# Side-chain substitutions in a nanobody against a Bradyrhizobium DUF6894 protein

The nanobody covered a surface on a DUF6894 domain-containing protein from Bradyrhizobium where a helix, strands and an acidic loop met, placing nonpolar side chains among carboxylates. All structures and outcomes here were model predictions, and experiments might disagree.

Target sequence: MPKYFFDHHSNTSIEIDDDGIDLPDVDAARRLALEALGQSVLDGAPRSLMGRLAIEVRDPHGPILRASATVVLEEL

Starting nanobody: QVQLQESGGGLVQAGGSLRLSCAASGRISSTLVMGWFRQAPGKEREFVTAIVLRVGNTNYADSVKGRFTISRDNAKNTAYLQMNSLKPEDTAVYYCAGNPLLGSSRIEHYGYWGQGTQVTVSS

Predicted complex (target, then binder):
């Protein structure tokens, strides 16, 4: 199976995935990246994490895709 | 957020087996990876194994490969650590941990921790 690496980006940090995950293809990596992005938004809510969040997917040859979201809370 | 509770620790003779459980409750969707760490007396807490919950991919420390197996039961929100061919060197407090990131082996990425369960392997 191909190996994919999932780096977590926020406004304050980049957390590098040194381990990687064996997945059957890039479609599986895309789905996992989108799921992880959604969970990152949910996990950040109690800590009031705002701004850009992203999951950057790499294979052994380098970056191949990036899933991102921007969280904004406006007081009216 | 996520509460983790280990069980299954105890005293076992070398060569024996033990199965640890980690029950997750609360906001379990915040955890992408469940892992096991251990801490022997006088040593730092070290990575043992982890499973990526969505896809079942596993990672093992070299010292436990071939002897330990991590698994999970999605219906029970529970992870398991089957420990076989136990050695006195495996004696430690074993901690279940949850990680909101997809990397699995770095202890600093784990944000949720159980209380620990003692495993003692006698010679």
């Amino acid at each position: 199976m191909p190996k994919y690496f999932f780096d977590h980006h926020s406004n304050t940090s980049i957390e590098i995935d040194d381990d990687g995950i064996d997945l059957p293809d890039v479609d599986a990596a895309r789905r996992l990246a989108l799921e992880a992005l959604g969970q990152s938004v949910l996990d950040g809510a109690p800590r009031s994490l705002m701004g850009r969040l992203a999951i950057e997917v790499r294979d052994p040859h380098g970056p191949i895709l990036r899933a991102s979201a921007t969280v904004v809370l406006e007081e009216l | 957020q996520v509460q983790l509770q280990e069980s299954g620790g105890g005293l076992v003779q070398a060569g024996g087996s033990l199965r640890l459980s980690c029950a997750a409750s609360g906001r379990i969707s915040s955890t992408l990876v469940m892992g096991w760490f251990r801490q022997a007396p006088g040593k730092e807490r070290e990575f043992v194994t982890a499973i990526v919950l969505r896809v079942g991919n596993t990672n093992y420390a070299d010292s436990v490969k071939g002897r330990f197996t991590i698994s999970r039961d999605n219906a029970k929100n529970t992870a398991y650590l089957q420990m076989n061919s136990l050695k006195p060197e495996d004696t430690a407090v074993y901690y279940c941990a949850g990680n909101p990131l997809l990397g699995s082996s770095r202890i600093e990425h784990y944000g949720y921790w159980g209380q620990g369960t003692q495993v003692t392997v006698s010679s």

Numbering ran sequentially along each chain, without an antibody scheme. Substituted residues belonged to the binder and their contact partners to the target. Each mutant was compared with the parent sequence, the best design up to that point.

## R54->S + P100->T + G103->L + S104->L

In CDR2, R54 formed a salt bridge with E35. In CDR3, P100 and G103 made little contact, and the S104 backbone hydrogen-bonded to D19. The mutant's predicted engagement intensified, and it became the parent sequence. S54 hydrogen-bonded to E35 and T100 to D43, L104 kept the backbone bond, and L103 lay against H8, E15 and D17. Together, the new contacts probably outweighed the lost salt bridge.

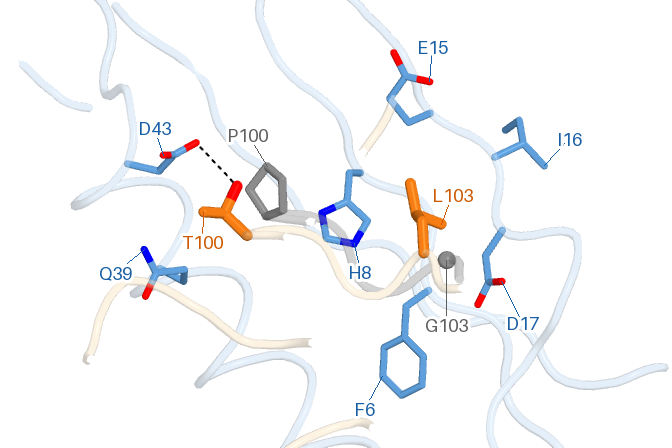
G103->L and P100->T near H8, E15, D17 and D43, with old side chains gray, new ones orange and target residues blue. Throughout, dashed lines are the polar contacts of just the one model drawn; a bond that most other predictions lack is treated as absent in the text.

## L102->I + L104->N

L102 nestled among F6, H8, I21, A36 and target L32, while L104 bonded to D19 through its backbone. Modelled affinity moved sharply downward. Both backbone bonds survived, but I102 no longer packed against H8 or A36, suggesting that its earlier branch point fitted poorly.

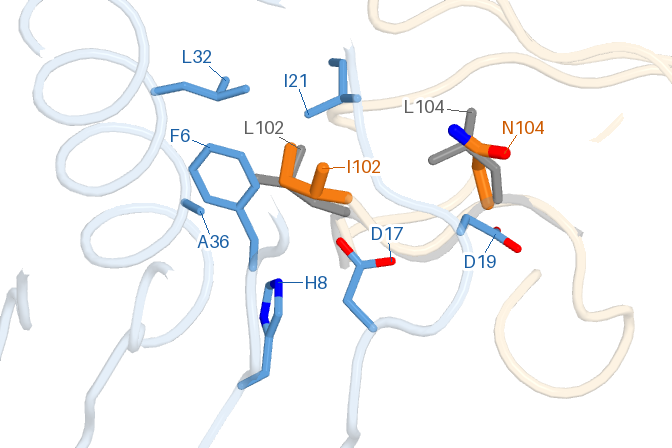
L102->I and L104->N near F6, D19 and I21.

## S30->G + S54->G + T100->S + L102->Y

S30 in CDR1, S54 and T100 hydrogen-bonded to Q39, E35 and D43 respectively, and L102 filled the nonpolar patch around F6. The substitutions appeared to compromise predicted binding severely. S100 kept its bond and Y102 gained bonds to the helix, but both glycines lost theirs. Those losses or tyrosine's bulk may have been responsible.

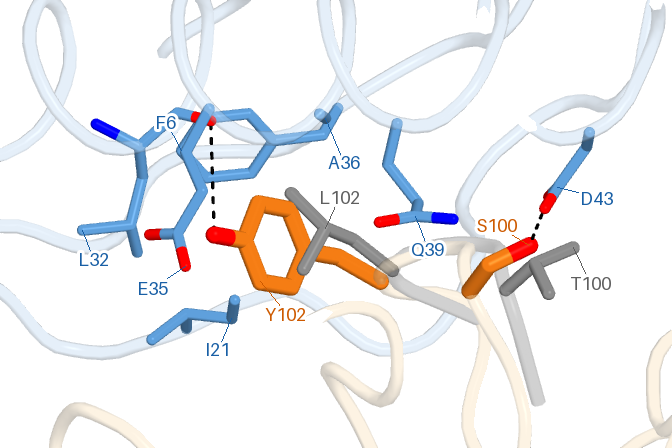
L102->Y and T100->S near F6, E35 and D43.

## L32->R + V55->E + N57->E + S105->F

Binder L32 rested on the helix, V55 on L23 and N57 on I21, while S105 bonded to D19. The combination was computed to be highly unfavorable. No reliable binding arrangement emerged, perhaps because charges had replaced neutral packing groups.

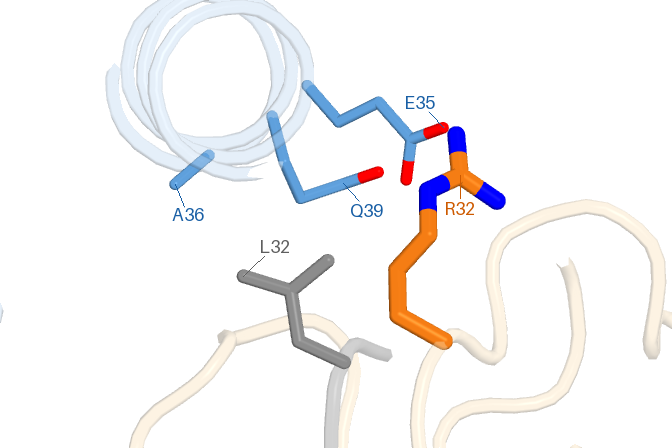
Binder L32->R near E35, A36 and Q39.

## L102->M + L104->N + S105->Y + Y112->D

L102 occupied the nonpolar patch, L104 and S105 bonded to D19, and Y112 grazed D43. The predicted hold became much looser. The binder could not be placed with confidence, so contacts offered no explanation.

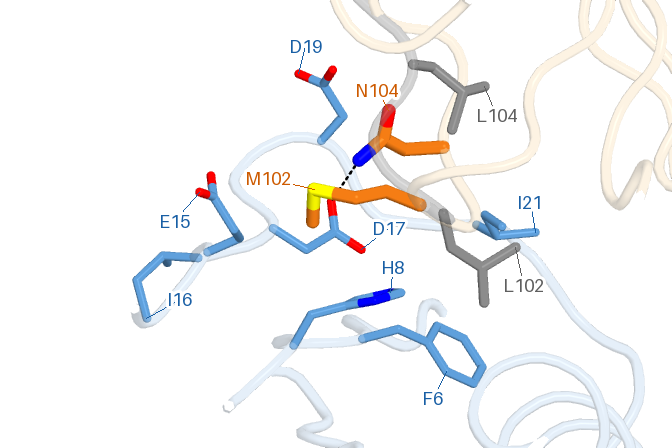
L102->M and L104->N near F6, D19 and I21.

## S29->H + L32->K + L101->N + H109->Y

S29 brushed Q39, binder L32 lay along the helix, L101 touched H8, and H109 bonded to E15. The prediction was reduced binding. K32 gained a salt bridge with E35 but left A36, and the bonds from positions 30, 54 and 109 disappeared. The charge pair apparently could not compensate.

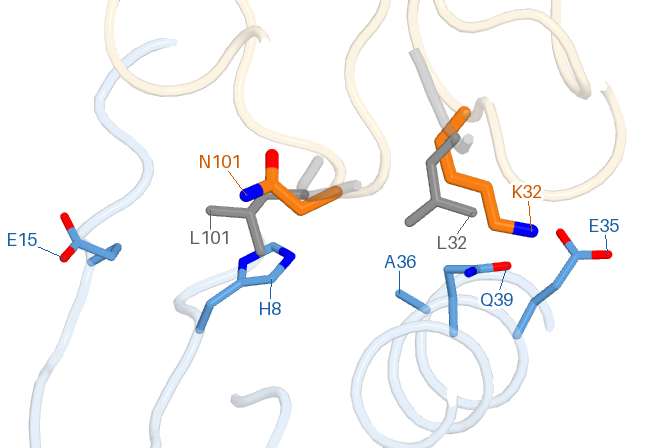
Binder L32->K and L101->N near H8, E35 and Q39.

## L101->I + L102->H

Both leucines touched H8, with L102 also filling the nonpolar patch. Modelled engagement faded markedly. The backbone bond to H8 shifted from position 102 to 101. H102 still reached the patch, but its polar ring probably suited those surroundings poorly.

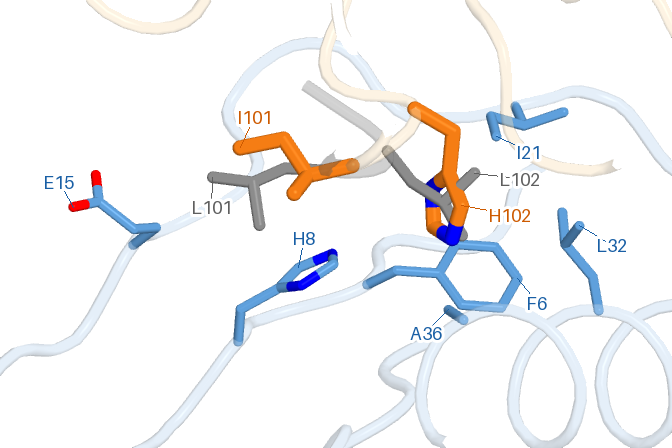
L102->H and L101->I near F6, H8 and I21.

## N57->S + L101->R

N57 lay against I21, and L101 against H8. Predicted affinity moved upward, and both substitutions entered the parent sequence. S57 hydrogen-bonded to the D22 backbone and R101 retained H8, although binder N59 lost its bond to D19. The new bond, added positive charge near an acidic surface, or both may have helped.

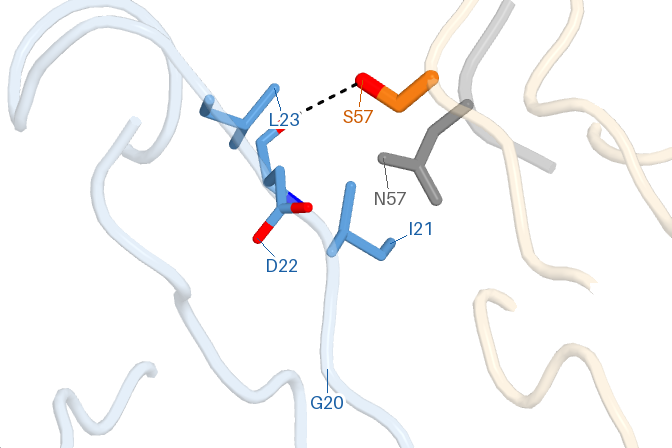
N57->S near I21 and D22.

## S54->T + S57->D + L103->Y + S105->Q

The serines bonded to E35, D22 and D19 respectively, and L103 covered H8, E15 and D17. The substitutions appeared to weaken modelled binding greatly. Y103 added contacts, but all three replacements for serine lost a hydrogen bond, and D57 probably repelled D22.

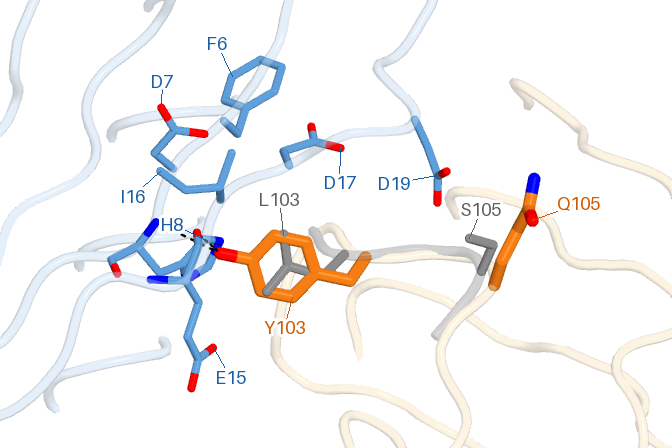
L103->Y and S105->Q near E15, I16 and D19.

## S30->T + S57->A + L102->F + L104->F

S30 now only skimmed Q39, S57 bonded to D22, and both leucines touched I21. This set was predicted to be strongly unfavorable. F104 gained contact with D19, but A57 lost the D22 bond and F102 the H8 backbone bond, which plausibly mattered more.

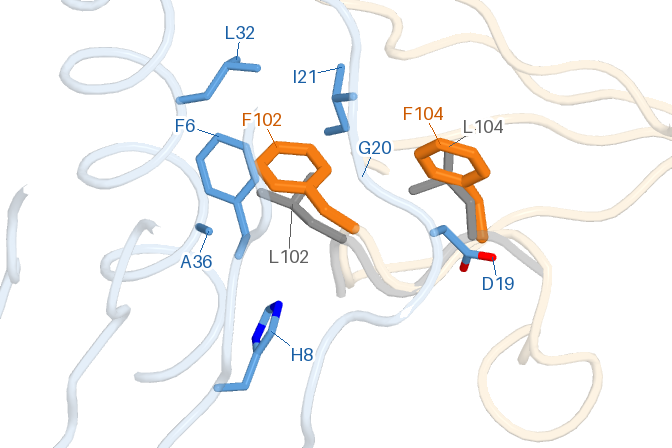
L102->F and L104->F near H8, D19 and I21.

## T31->V + S54->L + S57->G + L102->F

T31 grazed Q39, the serines bonded to E35 and D22, and L102 sat in the nonpolar patch. The computed hold loosened considerably. Both serine bonds vanished, F102 left F6, H8 and I21, and binder T100 released D43. New bonds from neighboring CDR2 residues seemingly could not offset this.

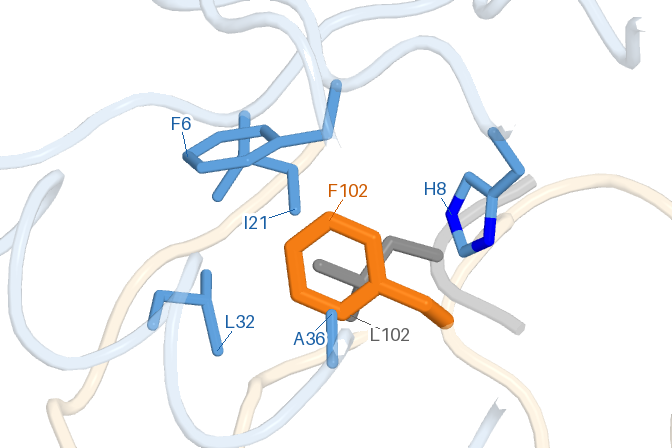
L102->F near F6, I21 and target L32.

## T100->S + R101->Y + L103->F + S105->D

T100 bonded to D43 and S105 to D19, while R101 and L103 touched H8. The model called for greatly reduced binding. The aromatic residues kept their partners, but S100 lost D43 and binder L102 lost its backbone bond. D105 exchanged hydrogen bonds for probable repulsion from D19.

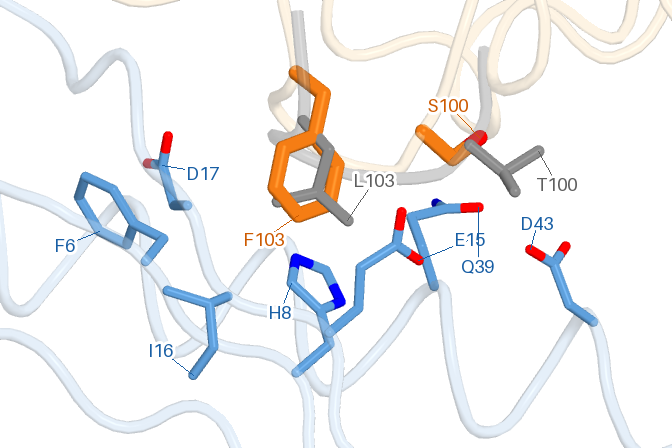
L103->F and T100->S near H8, E15 and D43.

## S30->A + L103->W

S30 lay at the margin near Q39, and L103 spanned H8, E15 and D17. Predicted engagement fell steeply. The A30 backbone bonded to Q39, and W103 bonded to D17 but left H8. The indole may have been too large, although the contacts did not explain so large a decline.

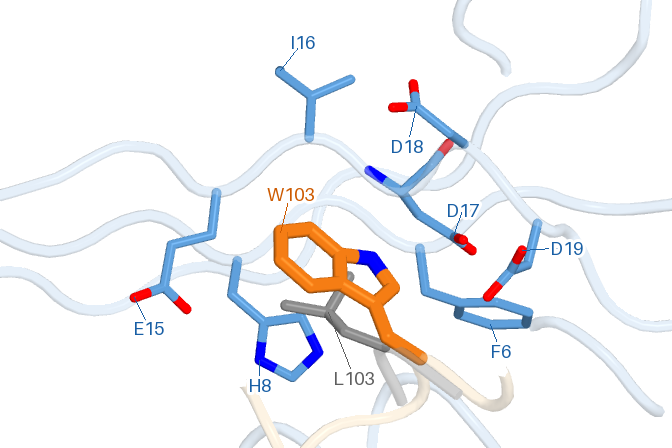
L103->W near H8, I16 and D17.

## L32->I + S57->T + T100->R + L103->F

Binder L32 and T100 met the helix, S57 bonded to D22, and L103 covered H8, E15 and D17. Computed affinity moved downward. T57 and F103 preserved their predecessors' contacts and R100 formed a salt bridge with D43, while I32 lost E35. No clear cause stood out.

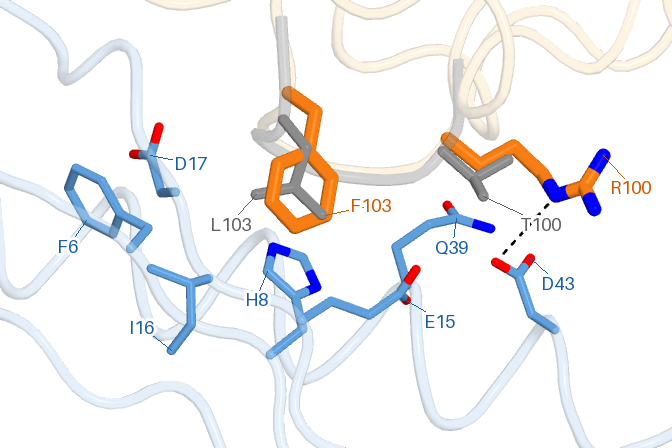
L103->F and T100->R near H8, E15 and D43.

## S57->R + L103->R

S57 bonded to the D22 backbone, and L103 lay across H8, E15 and D17. The pair appeared to impair predicted binding badly. R57 kept its bond and R103 formed a salt bridge with D17, but left H8 and E15. Binder L102 and S105 lost backbone bonds, suggesting that CDR3 had been unseated.

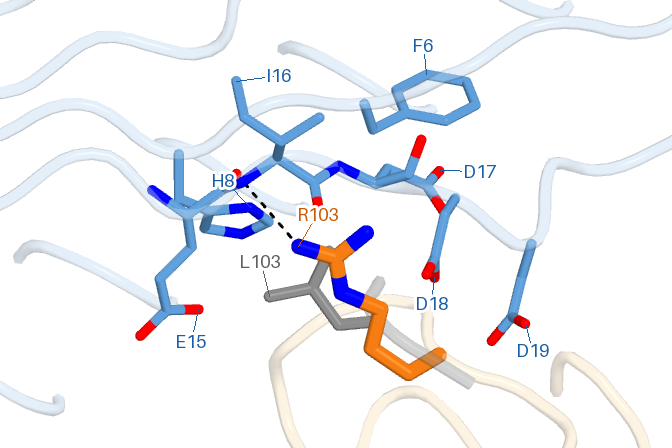
L103->R near H8, I16 and D17.

## L32->R + V52->Y

Binder L32 touched E35, A36 and Q39, while V52 touched I21 and target L32. The substitutions were modelled as very unfavorable. No dependable complex emerged, possibly because the larger side chains crowded the interface.

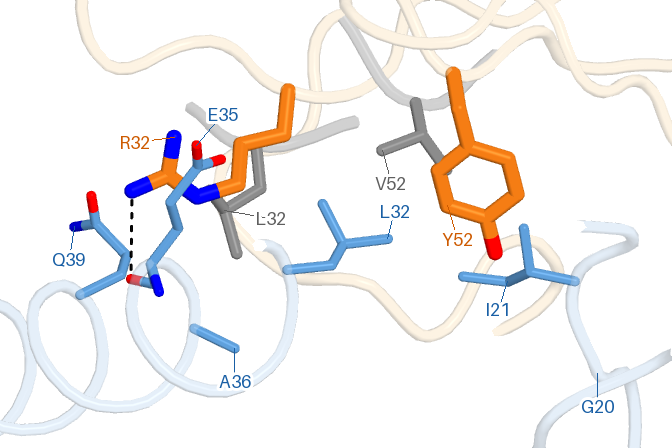
Binder L32->R and V52->Y near I21, E35 and A36.

## R101->K + S105->D

R101 rested against H8, and S105 bonded to D19. The predicted hold became looser. K101 preserved both charge and contact, so the likelier cause was D105, which lost the bonds and put a carboxylate beside D19.

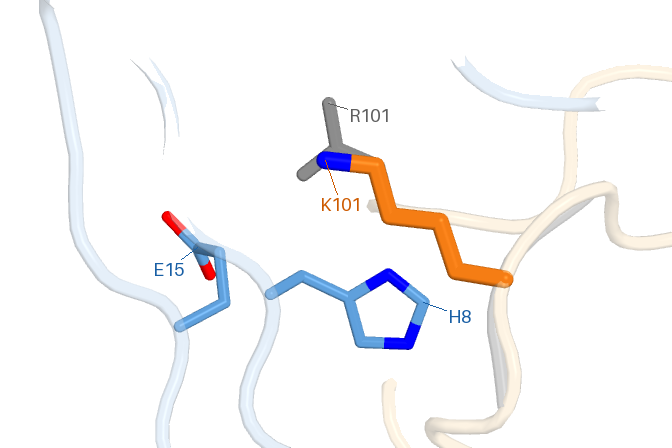
R101->K near H8 and E15.

## S57->V + L102->Q

S57 bonded to D22, and L102 filled the nonpolar patch. The prediction was much weaker binding. The binder's placement was uncertain, but losing a hydroxyl and moving an amide into nonpolar surroundings were both plausible liabilities.

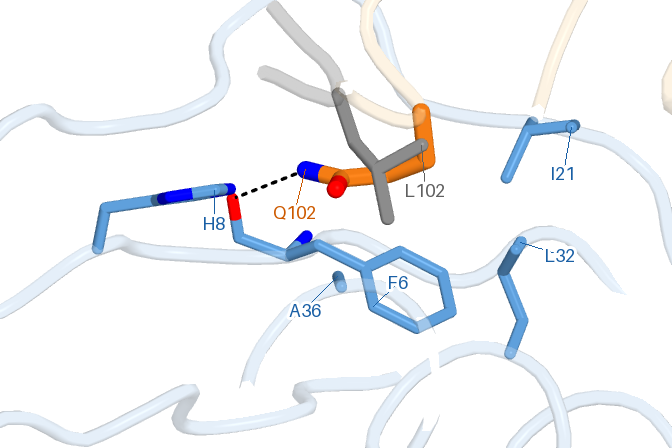
L102->Q near F6, I21 and A36.

## The final design and the target's preferences

The best design carried R54->S + N57->S + P100->T + L101->R + G103->L + S104->L and was predicted to bind far better than the starting nanobody, with a confidently modelled interface.

Final nanobody: QVQLQESGGGLVQAGGSLRLSCAASGRISSTLVMGWFRQAPGKEREFVTAIVLSVGSTNYADSVKGRFTISRDNAKNTAYLQMNSLKPEDTAVYYCAGNTRLLLSRIEHYGYWGQGTQVTVSS

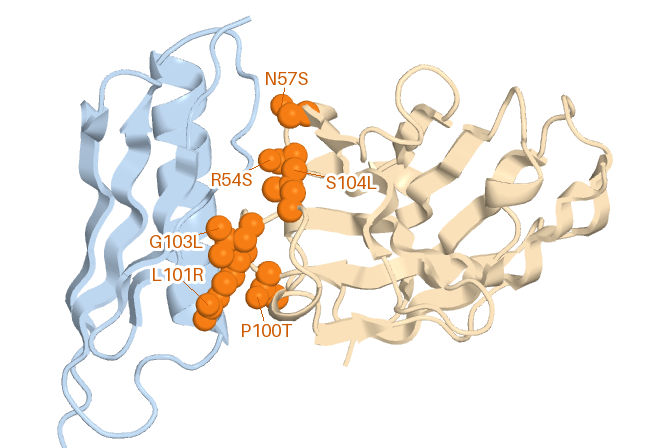
The final complex, with the target pale blue, the binder pale orange and side chains differing from the start as orange spheres.

The predictions favored leucine at binder position 102, against target F6, I21, L32 and A36, with a backbone bond to H8. Every mutant replacing it fared far worse, although none changed it alone. Aliphatic side chains surrounded it: binder L32 on the helix, V52 and L104 on I21, V55 on L23, and L103 across H8, E15 and D17.

At the polar rim, the predictions favored small hydroxyl-bearing residues, with binder S54, S57, T100 and S105 bonding to target E35, the D22 backbone, D43 and D19 respectively. Binder R101 rested on H8, and R106 paired with E15 and D18.

The features to avoid, as inferred from combined substitutions, were acidic residues at binder positions 57 and 105, aromatic or polar replacements at 102 and 103, and positive charge at 32. New salt bridges did not rescue mutants that gave up existing packing.